The target is a SUKH-3 domain-containing protein from a Clostridiaceae bacterium, or possibly one domain of it.

Target sequence: MNQNTINRLLYAGWHHNRKININSIKQKYNQIGLEMPNNVEQFLIEFGMIKIDAPDKKYYDVDFNPFKAIGDYFDSDYFRECLIEYGVNDMVYPIGEARQSNLIVLMTEQNVFYCFTDGCLVKVGDCIEDMLDCLVGECRKEEIILN

The site spans helix, strand and loop, and mixes acidic, basic and hydrophobic side chains. The binder is an antibody Fv.

Starting design: VH: EVQLVESGGGLIQPGGSLRLSCAASGLTIRHNAISWVRQAPGKGLEWVSVIRRLDLTYYADSVKGRFTISRDNSKNTLYLQMNSLRAEDTAVYYCARGRDFFSSWGQGTLVTVSS VL: DIQMTQSPSSLSASVGDRVTITCQASQDIRIDLNWYQQKPGKAPKLLIYDADNLYTGVPSRFSGSGSGTDFTFTISSLQPEDIATYYCQQSDNYPWTFGQGTRLEIK

Co-folded model of the target and the binder:
């Protein structure tokens, strides 16, 4: 990870040995018909509920809050319908939001990370570190997915 | 391939009403943010309105209260209802796909507001 | 509203020249700036998104740079087919706004 990525994470309350209780997140997933994969569970134990603010506009904000990403209107059928149009057939799991709640951050069982909004899908990492460098450090380029 | 086709433009008197349509193929209107962007003859581009998921809408101040963006998902068609038209609404009206940047555009339909 | 000011309003250049167009935002928009090309009688075409990302299928002679309030669009070697009007557009906050445009002609 780039040093700016690390610095922003540390300022937001992350540390290398961070572990949180995610039982309520797992319950929320179950309520919407999702079974949390092991890799998503491990991600949320370390990074879940961290909010990385951007008060001076030098960076964008990221909020690894699955409750916000799910909200009242998460519809797994809607997201599947959308992502299939981009050629993404993997199951995706909501892990947070980015850019003032404008983008939903999604994770697959294969550690592929996407950001999605209506009419735009971008790939932001093939591993946790690359995703964090993309969304938090802003030193790694995203890949727009065309449909 | 994505195609957006505008229709419904024409000549109308000030104070009149007109409804524009944007028929989409190669994309699903329900899954995309779609905007109306207009261009007065010989002038630059002006964003007019957007409809997003969950029917969230935004308008430029110049049209707020007079124009209504909507869609019919079963027809895969976007609409712009324009009321209380003014001479300054004369423009080519484009529909454009995207939230942050407009990756697909229609060919446009001309609206002329003149006595 | 965020106002976008382009410079110059028009320019003439020869084939092979390096062309530079600037765009200034009335407030900090980070990198939320896009560039479009519009040929006469045609719809605009996206060239560059988020300040410096070349959209798919766009020739590599086009590039963008900048952040904050000051942005630059460059054509490294002007080609005859590049005759067009170029627009910047911000996507930091609603309403989305465009620059007034820069008309590019060949000498």
């Amino acid at each position: 990870m780039n040093q700016n990525t690390i610095n922003r994470l540390l300022y937001a309350g992350w540390h290398h040995n961070r572990k949180i209780n995610i039982n309520s997140i797992k319950q929320k997933y179950n309520q919407i018909g999702l079974e949390m994969p092991n890799n998503v569970e491990q991600f949320l134990i370390e990074f879940g509920m961290i909010k990385i603010d951007a008060p001076d506009k030098k960076y964008y904000d990221v909020d690894f809050n699955p409750f916000k990403a799910i909200g009242d209107y998460f519809d797994s059928d809607y997201f599947r319908e959308c992502l299939i149009e981009y050629g993404v057939n993997d199951m995706v799991y909501p892990i947070g939001e980015a850019r003032q709640s404008n983008l939903i951050v999604l994770m697959t069982e294969q550690n592929v990370f996407y950001c999605f909004t209506d009419g735009c899908l971008v790939k932001v990492g093939d591993c946790i570190e690359d995703m964090l460098d993309c969304l938090v450090g802003e030193c790694r380029k995203e890949e727009i997915i065309l449909n | 391939e994505v195609q957006l086709v505008e229709s419904g433009g024409g000549l109308i008197q000030p104070g009149g009403s007109l409804r524009l349509s944007c028929a989409a193929s190669g994309l699903t209107i329900r899954h995309n943010a779609i905007s109306w962007v207009r261009q007065a003859p010989g002038k630059g581009l002006e964003w007019v309105s957007v409809i997003r998921r969950l029917d969230l809408t935004y308008y430029a101040d110049s049209v707020k209260g007079r124009f209504t963006i909507s869609r019919d998902n079963s027809k895969n068609t976007l609409y712009l209802q324009m009321n209380s038209l003014r001479a300054e609404d004369t423009a080519v009206y484009y529909c454009a796909r995207g939230r942050d940047f407009f990756s697909s555009w229609g060919q446009g339909t001309l609206v002329t507001v003149s006595s | 509203d965020i106002q976008m000011t382009q410079s110059p309003s028009s320019l003439s250049a020869s084939v092979g020249d390096r062309v530079t167009i600037t765009c200034q935002a009335s407030q900090d928009i980070r990198i939320d700036l896009n560039w479009y090309q519009q040929k006469p009688g045609k719809a605009p075409k996206l060239l560059i998104y988020d300040a410096d990302n070349l959209y798919t299928g766009v020739p590599s002679r086009f590039s963008g740079s900048g952040s904050g309030t000051d942005f630059t669009f460059t054509i490294s070697s002007l080609q005859p087919e590049d005759i067009a009007t170029y627009y910047c557009q911000q996507s930091d906050n609603y309403p989305w706004t465009f620059g007034q445009g820069t008309r590019l002609e060949i000498k």

Heavy- and light-chain residues carry the prefixes H: and L:, and target residues have none. Numbering runs sequentially along each chain, without an antibody scheme. At the start, the heavy chain meets Tyr78, Glu81, Glu85 and the stretch from Thr117 to Gly119, while the light chain reaches Lys57, Tyr60, Ile144 and Leu146.

All structures and binding effects here are model predictions, not experimental findings. Each mutant is built on and compared with the reference, the best design up to that point.

Here H:Arg30Pro and H:Asn32Gly, both in CDR-H1, together lower predicted binding sharply. In the reference, H:Arg30 forms a salt bridge with Glu81, lies against Tyr78 and hydrogen-bonds to it through the backbone, while H:Asn32 rests on Gly119. The mutant cannot be placed reliably on the target. Proline and glycine could each distort the loop, but their effects cannot be separated.

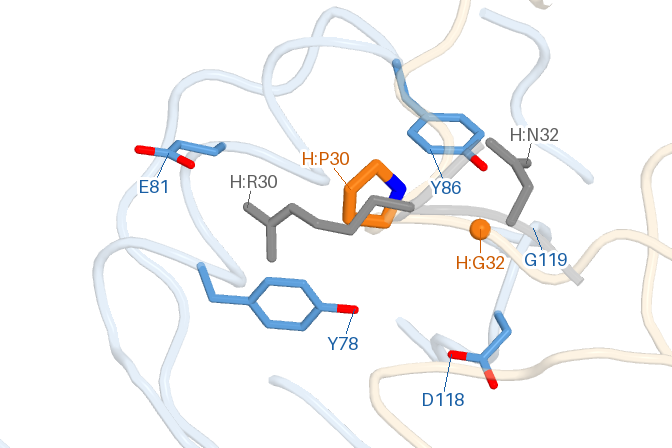
H:Arg30Pro and H:Asn32Gly near Tyr78, Glu81 and Gly119, with old side chains gray, new ones orange and target residues blue. Only one of the repeated predictions is pictured each time, with dashes for its possible hydrogen bonds; the text counts only contacts that most of the models share.

For L:Arg30Leu in CDR-L1 with L:Asn53Trp in CDR-L2, the predicted effect on binding is strongly unfavorable. L:Arg30 lies against Lys57, despite their like charges, and against Tyr60, and it hydrogen-bonds to the Tyr59 backbone. L:Asn53 hydrogen-bonds to Lys141. Both polar groups give way to hydrophobic ones, and no dependable pose emerges. Either mutation could be responsible.

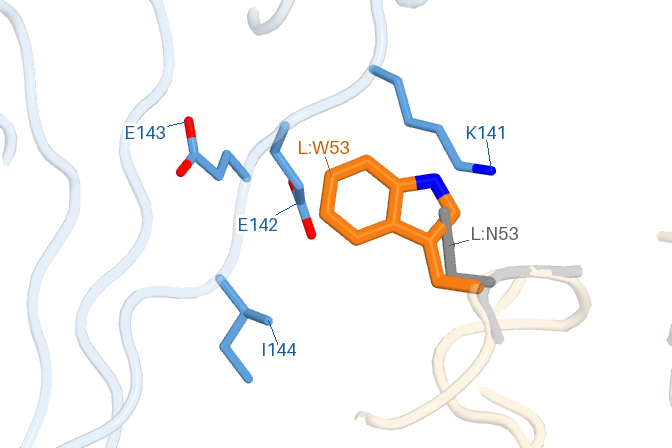
L:Asn53Trp, overlaid on the reference pose, near Lys141, Glu142 and Ile144.

With L:Asp92Gly installed in CDR-L3, the Fv is predicted to be a far inferior binder. The aspartate forms a salt bridge with Lys57, and the mutant has no convincing bound position. Glycine both removes the charge and loosens the backbone, and this mutant alone cannot show which matters.

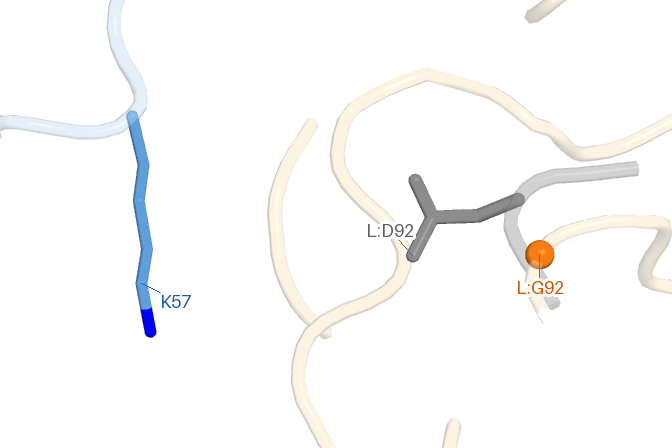
L:Asp92Gly beside Lys57.

Put simply, H:Asn32His in CDR-H1 is expected to leave the binder sticking about as before. Histidine keeps the contact with Gly119 and adds a hydrogen bond to Glu85, but H:His31 no longer presses against Glu85, and L:Ile31 leaves Tyr60. The gains and losses may cancel, and the reference stands.

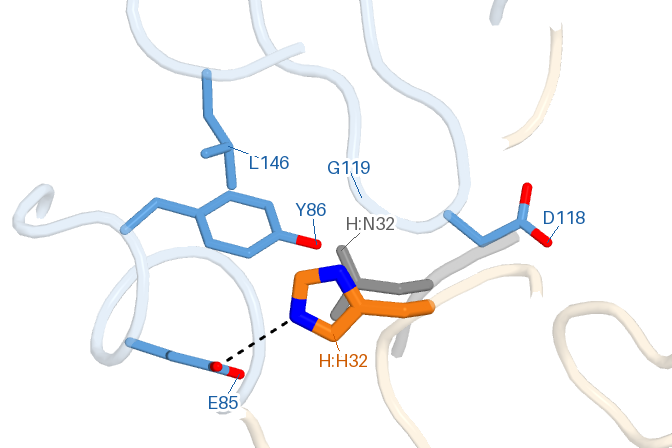
H:Asn32His near Glu85, Tyr86 and Gly119.

The forecast for L:Ile29Val in CDR-L1 is little change in affinity. Either side chain only grazes Tyr60, so trimming a carbon probably costs little. A new hydrogen bond from H:Asp100 to Asn102 brings no evident benefit, and isoleucine stays.

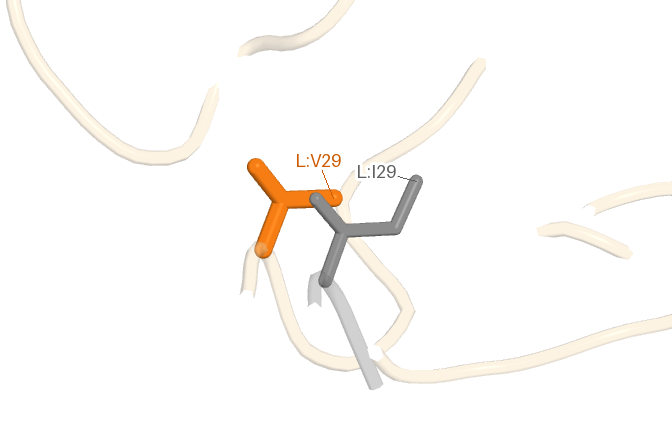
L:Ile29Val, with no target residue close enough to draw.

Here H:Leu54Val in CDR-H2 lowers predicted binding. Valine sits against Tyr73 as leucine does. Elsewhere H:Arg30 gains a salt bridge with Asp75, but H:Arg52 loses its hydrogen bond to Thr117, and the contacts of H:Asn32 with Gly119 and L:Ile31 with Tyr60 lapse. The shorter, β-branched side chain may seat the loop less well.

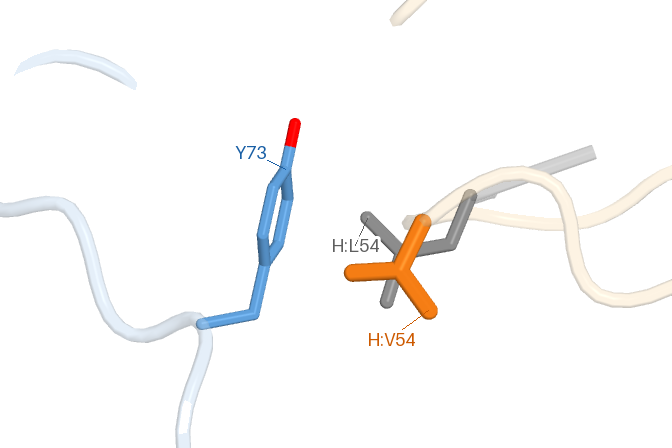
H:Leu54Val beside Tyr73.

For L:Asp92Pro in CDR-L3, the computed call on binding is neutral, and the reference stands. The Lys57 salt bridge disappears, as does the backbone hydrogen bond from L:Asp28 to that lysine, and proline merely brushes Asn102. The bridge therefore looks dispensable, which suggests that glycine's problem at this position is flexibility.

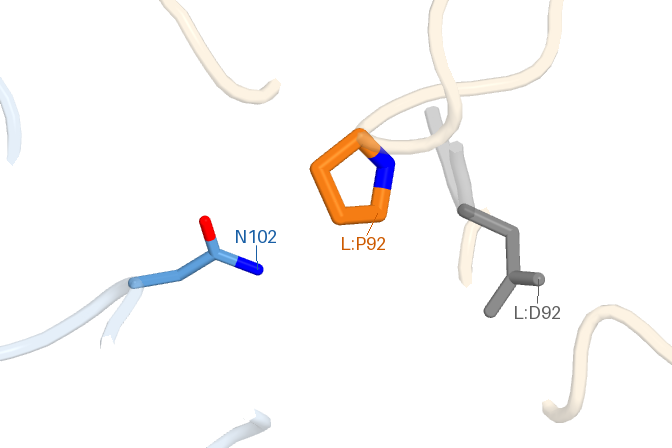
L:Asp92Pro near Asn102, with the reference overlaid on the mutant's pose.

With L:Arg30Tyr installed in CDR-L1, the Fv is predicted to be a superior binder. Tyrosine lies along Lys57, Lys58, Tyr59 and Tyr60, and trades arginine's hydrogen bond to the Tyr59 backbone for bonds to the Lys58 backbone and Glu138. It probably helps by removing a positive charge from beside Lys57 while offering a broad ring that can still hydrogen-bond. This mutant becomes the reference.

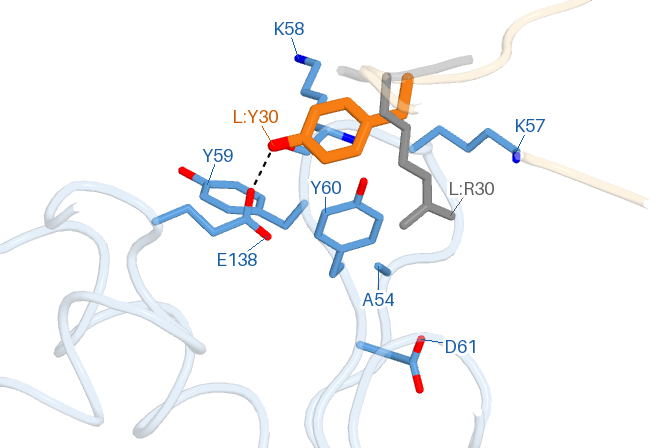
L:Arg30Tyr near Lys57, Lys58, Tyr59, Tyr60 and Glu138.

Put simply, H:Arg97Ile in CDR-H3 is expected to make the binder stick less tightly. Arginine hydrogen-bonds to Tyr86 and Asn147, whereas the short, nonpolar isoleucine makes no lasting contact with the target. H:Ala33 also comes away from Asp118, and H:Phe101 from Ile144.

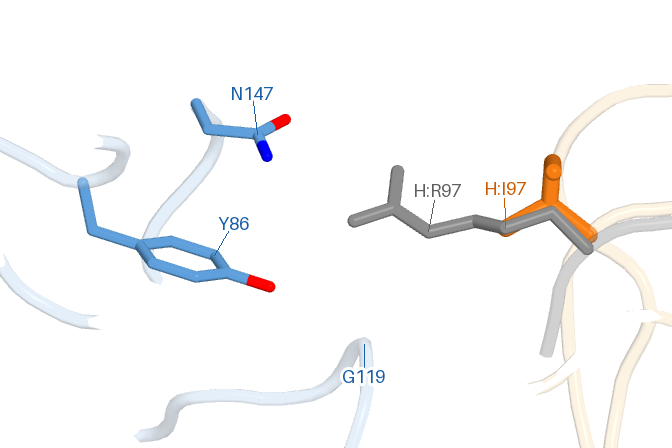
H:Arg97Ile near Tyr86, Gly119 and Asn147.

The forecast for L:Tyr30Asp in CDR-L1 is a large affinity loss. The ring that covers Lys57 through Tyr60 is gone, and the mutant finds no reliable pose. An acid might seem suited to the nearby lysines, but size apparently counts for more, and Glu138 may repel it.

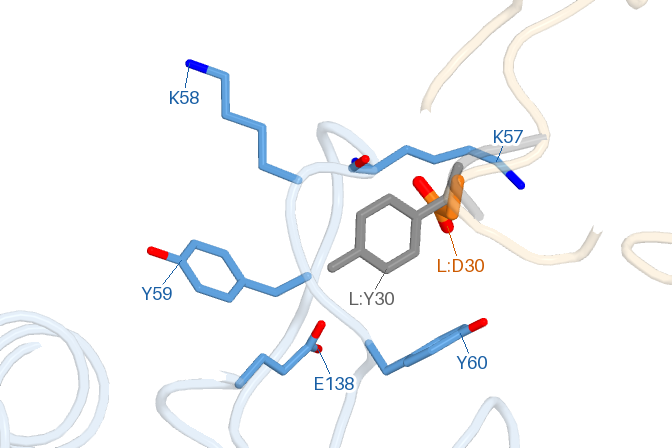
L:Tyr30Asp, overlaid on the reference pose, near Lys57, Lys58, Tyr60 and Glu138.

Here H:Arg97Phe in CDR-H3 lowers predicted binding steeply. Phenylalanine cannot reproduce the hydrogen bonds to Tyr86 and Asn147, and the model does not settle on a complex. Taken with the isoleucine mutant, this suggests that the position needs a long side chain with a polar tip.

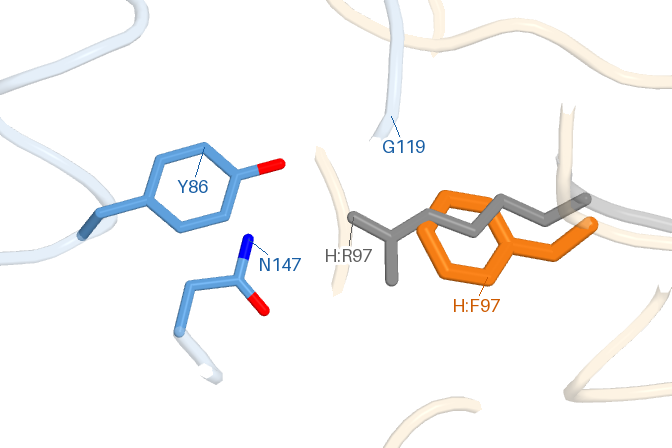
H:Arg97Phe near Tyr86, Gly119 and Asn147.

For H:Leu54Arg in CDR-H2, the computed call on binding is favorable. Leucine's nonpolar contact with Tyr73 is replaced by a hydrogen bond to the Asp72 backbone. Arginine reaches farther than leucine or valine and carries hydrogen-bond donors, which may suit this stretch of target backbone. The mutant is the new reference.

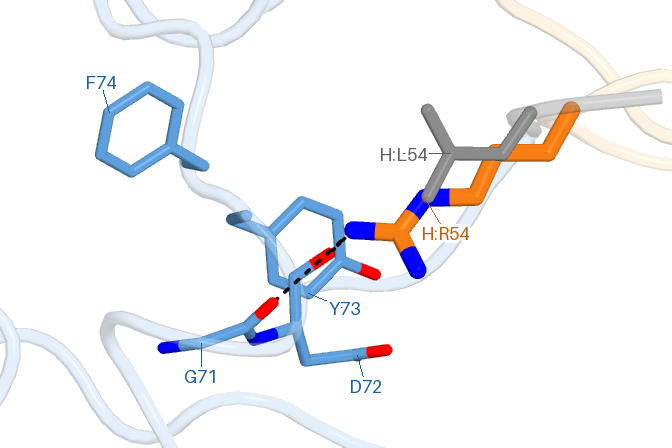
H:Leu54Arg near Asp72, Tyr73 and Phe74.

With L:Ile29Asp installed in CDR-L1, the Fv is predicted to be an inferior binder. Isoleucine hardly reaches Lys57, while aspartate forms a salt bridge with it. The heavy chain gains some packing, but the hydrogen bonds from H:Arg97 to the Gly119 backbone and from H:Arg99 to Asn102 are lost. Since valine is tolerated, a hydrophobic residue here may support the loop from within.

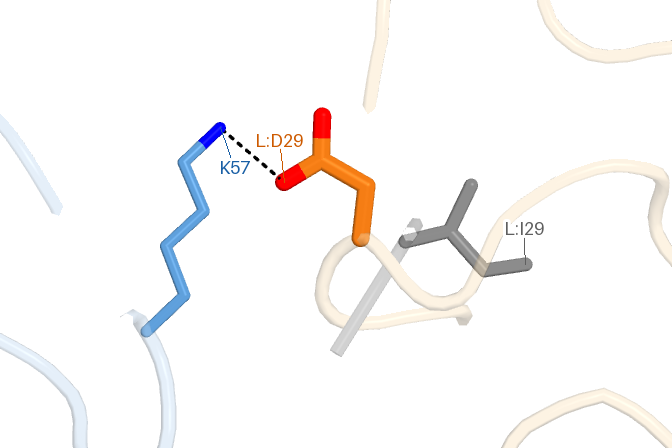
L:Ile29Asp beside Lys57.

Put simply, H:Arg99Phe in CDR-H3 with L:Asn53Ser in CDR-L2 is expected to make the binder stick more tightly. Phenylalanine gives up arginine's hydrogen bond to Asn102, but still lies against Asn102 and Thr117 and adds Cys120. Serine drops the hydrogen bond to Lys141 and stays largely clear of the target. The pose shifts, with H:Asp100 forming a salt bridge to the target's Arg99 and H:Phe101 meeting Leu146, while H:Asn32 and H:Arg97 lose contacts with Gly119. A ring plausibly suits this uncharged patch, though neither mutation is tested alone. Both pass into the reference.

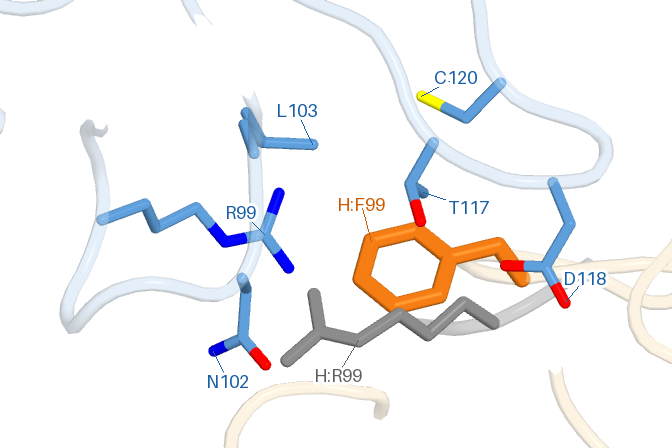
H:Arg99Phe near Asn102, Thr117 and Cys120.

The forecast for H:Arg52Tyr in CDR-H2 is a large affinity loss. Arginine hydrogen-bonds to Thr117 and lies against Asp118, forming a salt bridge with it. Tyrosine offers only a hydrogen bond to Asn102, and the neighboring H:Arg53 turns from Asp118 toward Glu97 and Ser101. The charge pair with Asp118 appears to anchor this loop.

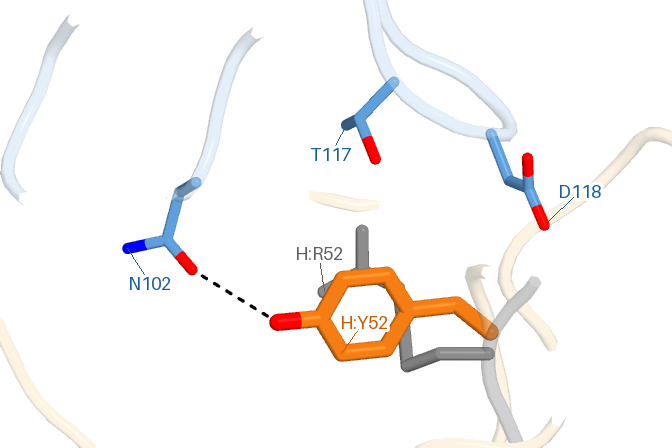
H:Arg52Tyr near Asn102, Thr117 and Asp118.

Here H:Arg52Asn in CDR-H2 and L:Tyr55Ser in CDR-L2 together cut predicted binding severely. Asparagine, like tyrosine, bonds to Asn102 in place of Thr117 and Asp118, and serine loses the aromatic contact with Leu146. The Fv moves on the target, and CDR-H1 changes partners, with H:Thr28 releasing Glu85. Losing H:Arg52 may be explanation enough, so the cost of L:Tyr55Ser is unknown.

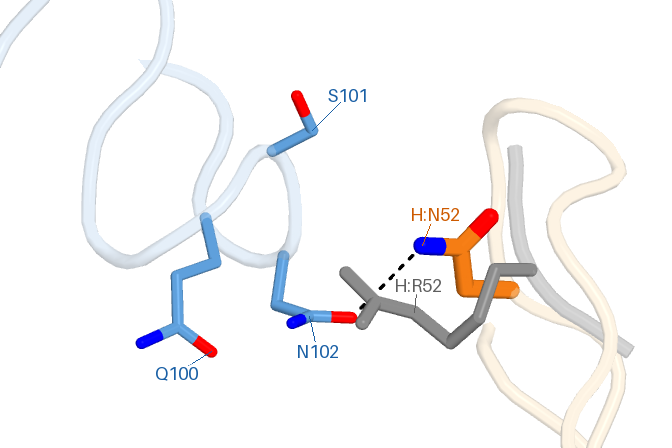
H:Arg52Asn near Gln100, Ser101 and Asn102, with the reference overlaid on the mutant's pose.

For H:Thr28Arg in CDR-H1 with L:Asp32Tyr in CDR-L1, the computed call on binding is neutral. Threonine's hydrogen bond to Glu85 dwindles to a glancing contact with arginine. L:Asp32 has a salt bridge with Arg140, whereas tyrosine hydrogen-bonds to Arg140 and rests on the target's Arg99. The two effects may be small or may offset each other, and neither mutation is kept.

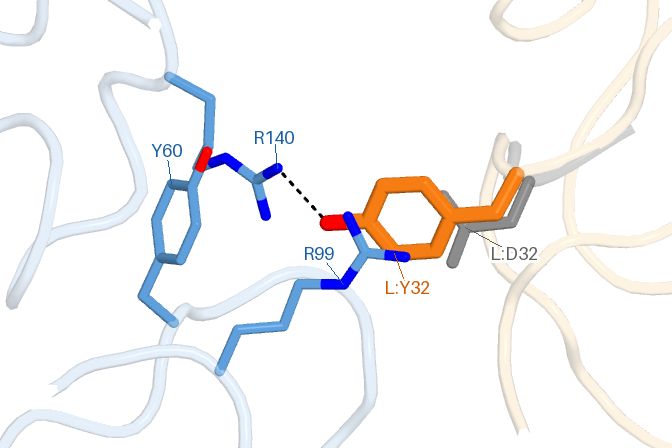
L:Asp32Tyr near the target's Tyr60, Arg99 and Arg140.

The best design overall carries L:Arg30Tyr, H:Leu54Arg, H:Arg99Phe and L:Asn53Ser. It is predicted to bind far better than the starting design, and its interface is modelled with confidence.

Final design: VH: EVQLVESGGGLIQPGGSLRLSCAASGLTIRHNAISWVRQAPGKGLEWVSVIRRRDLTYYADSVKGRFTISRDNSKNTLYLQMNSLRAEDTAVYYCARGFDFFSSWGQGTLVTVSS VL: DIQMTQSPSSLSASVGDRVTITCQASQDIYIDLNWYQQKPGKAPKLLIYDADSLYTGVPSRFSGSGSGTDFTFTISSLQPEDIATYYCQQSDNYPWTFGQGTRLEIK

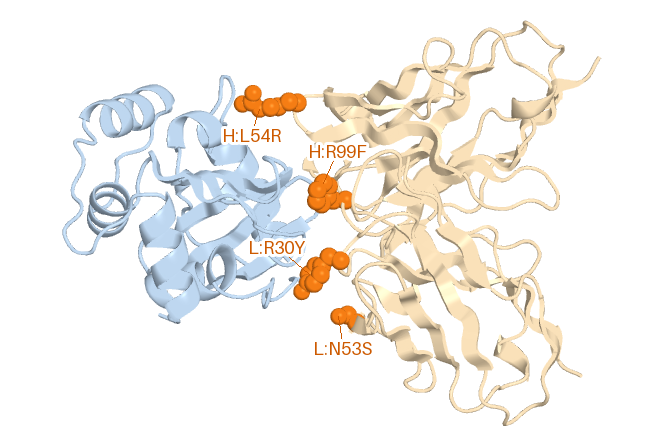
The final complex, with the target pale blue, the binder pale orange and side chains that differ from the start as orange spheres.

Against this target, the predictions favor long, basic side chains at H:Arg52, which pairs with Asp118, and at H:Arg97, which reaches Asn147. They also favor arginine at H:54, which in the final complex lies against Tyr73 and hydrogen-bonds to its backbone. Around these, H:Thr28, H:Arg30 and H:His31 supply polar partners for Asp75, Glu81 and Glu85, though none is tested alone.

Aromatic rings carry much of the rest. L:Tyr30 ends up against Lys57, Lys58 and Arg140. H:Phe99, supported only in combination with L:Ser53, covers Asn102, Thr117 and Cys120. H:Phe101, L:Tyr49 and L:Tyr55 gather around Leu146.

The predictions argue against replacing H:Arg52, putting a hydrophobe at H:97, shortening H:54 to valine, placing aspartate at L:29 or L:30, and using glycine at L:92. A salt bridge to Lys57 is a poor goal in itself, since one can be lost without a predicted penalty and another gained in a mutant predicted to bind more weakly.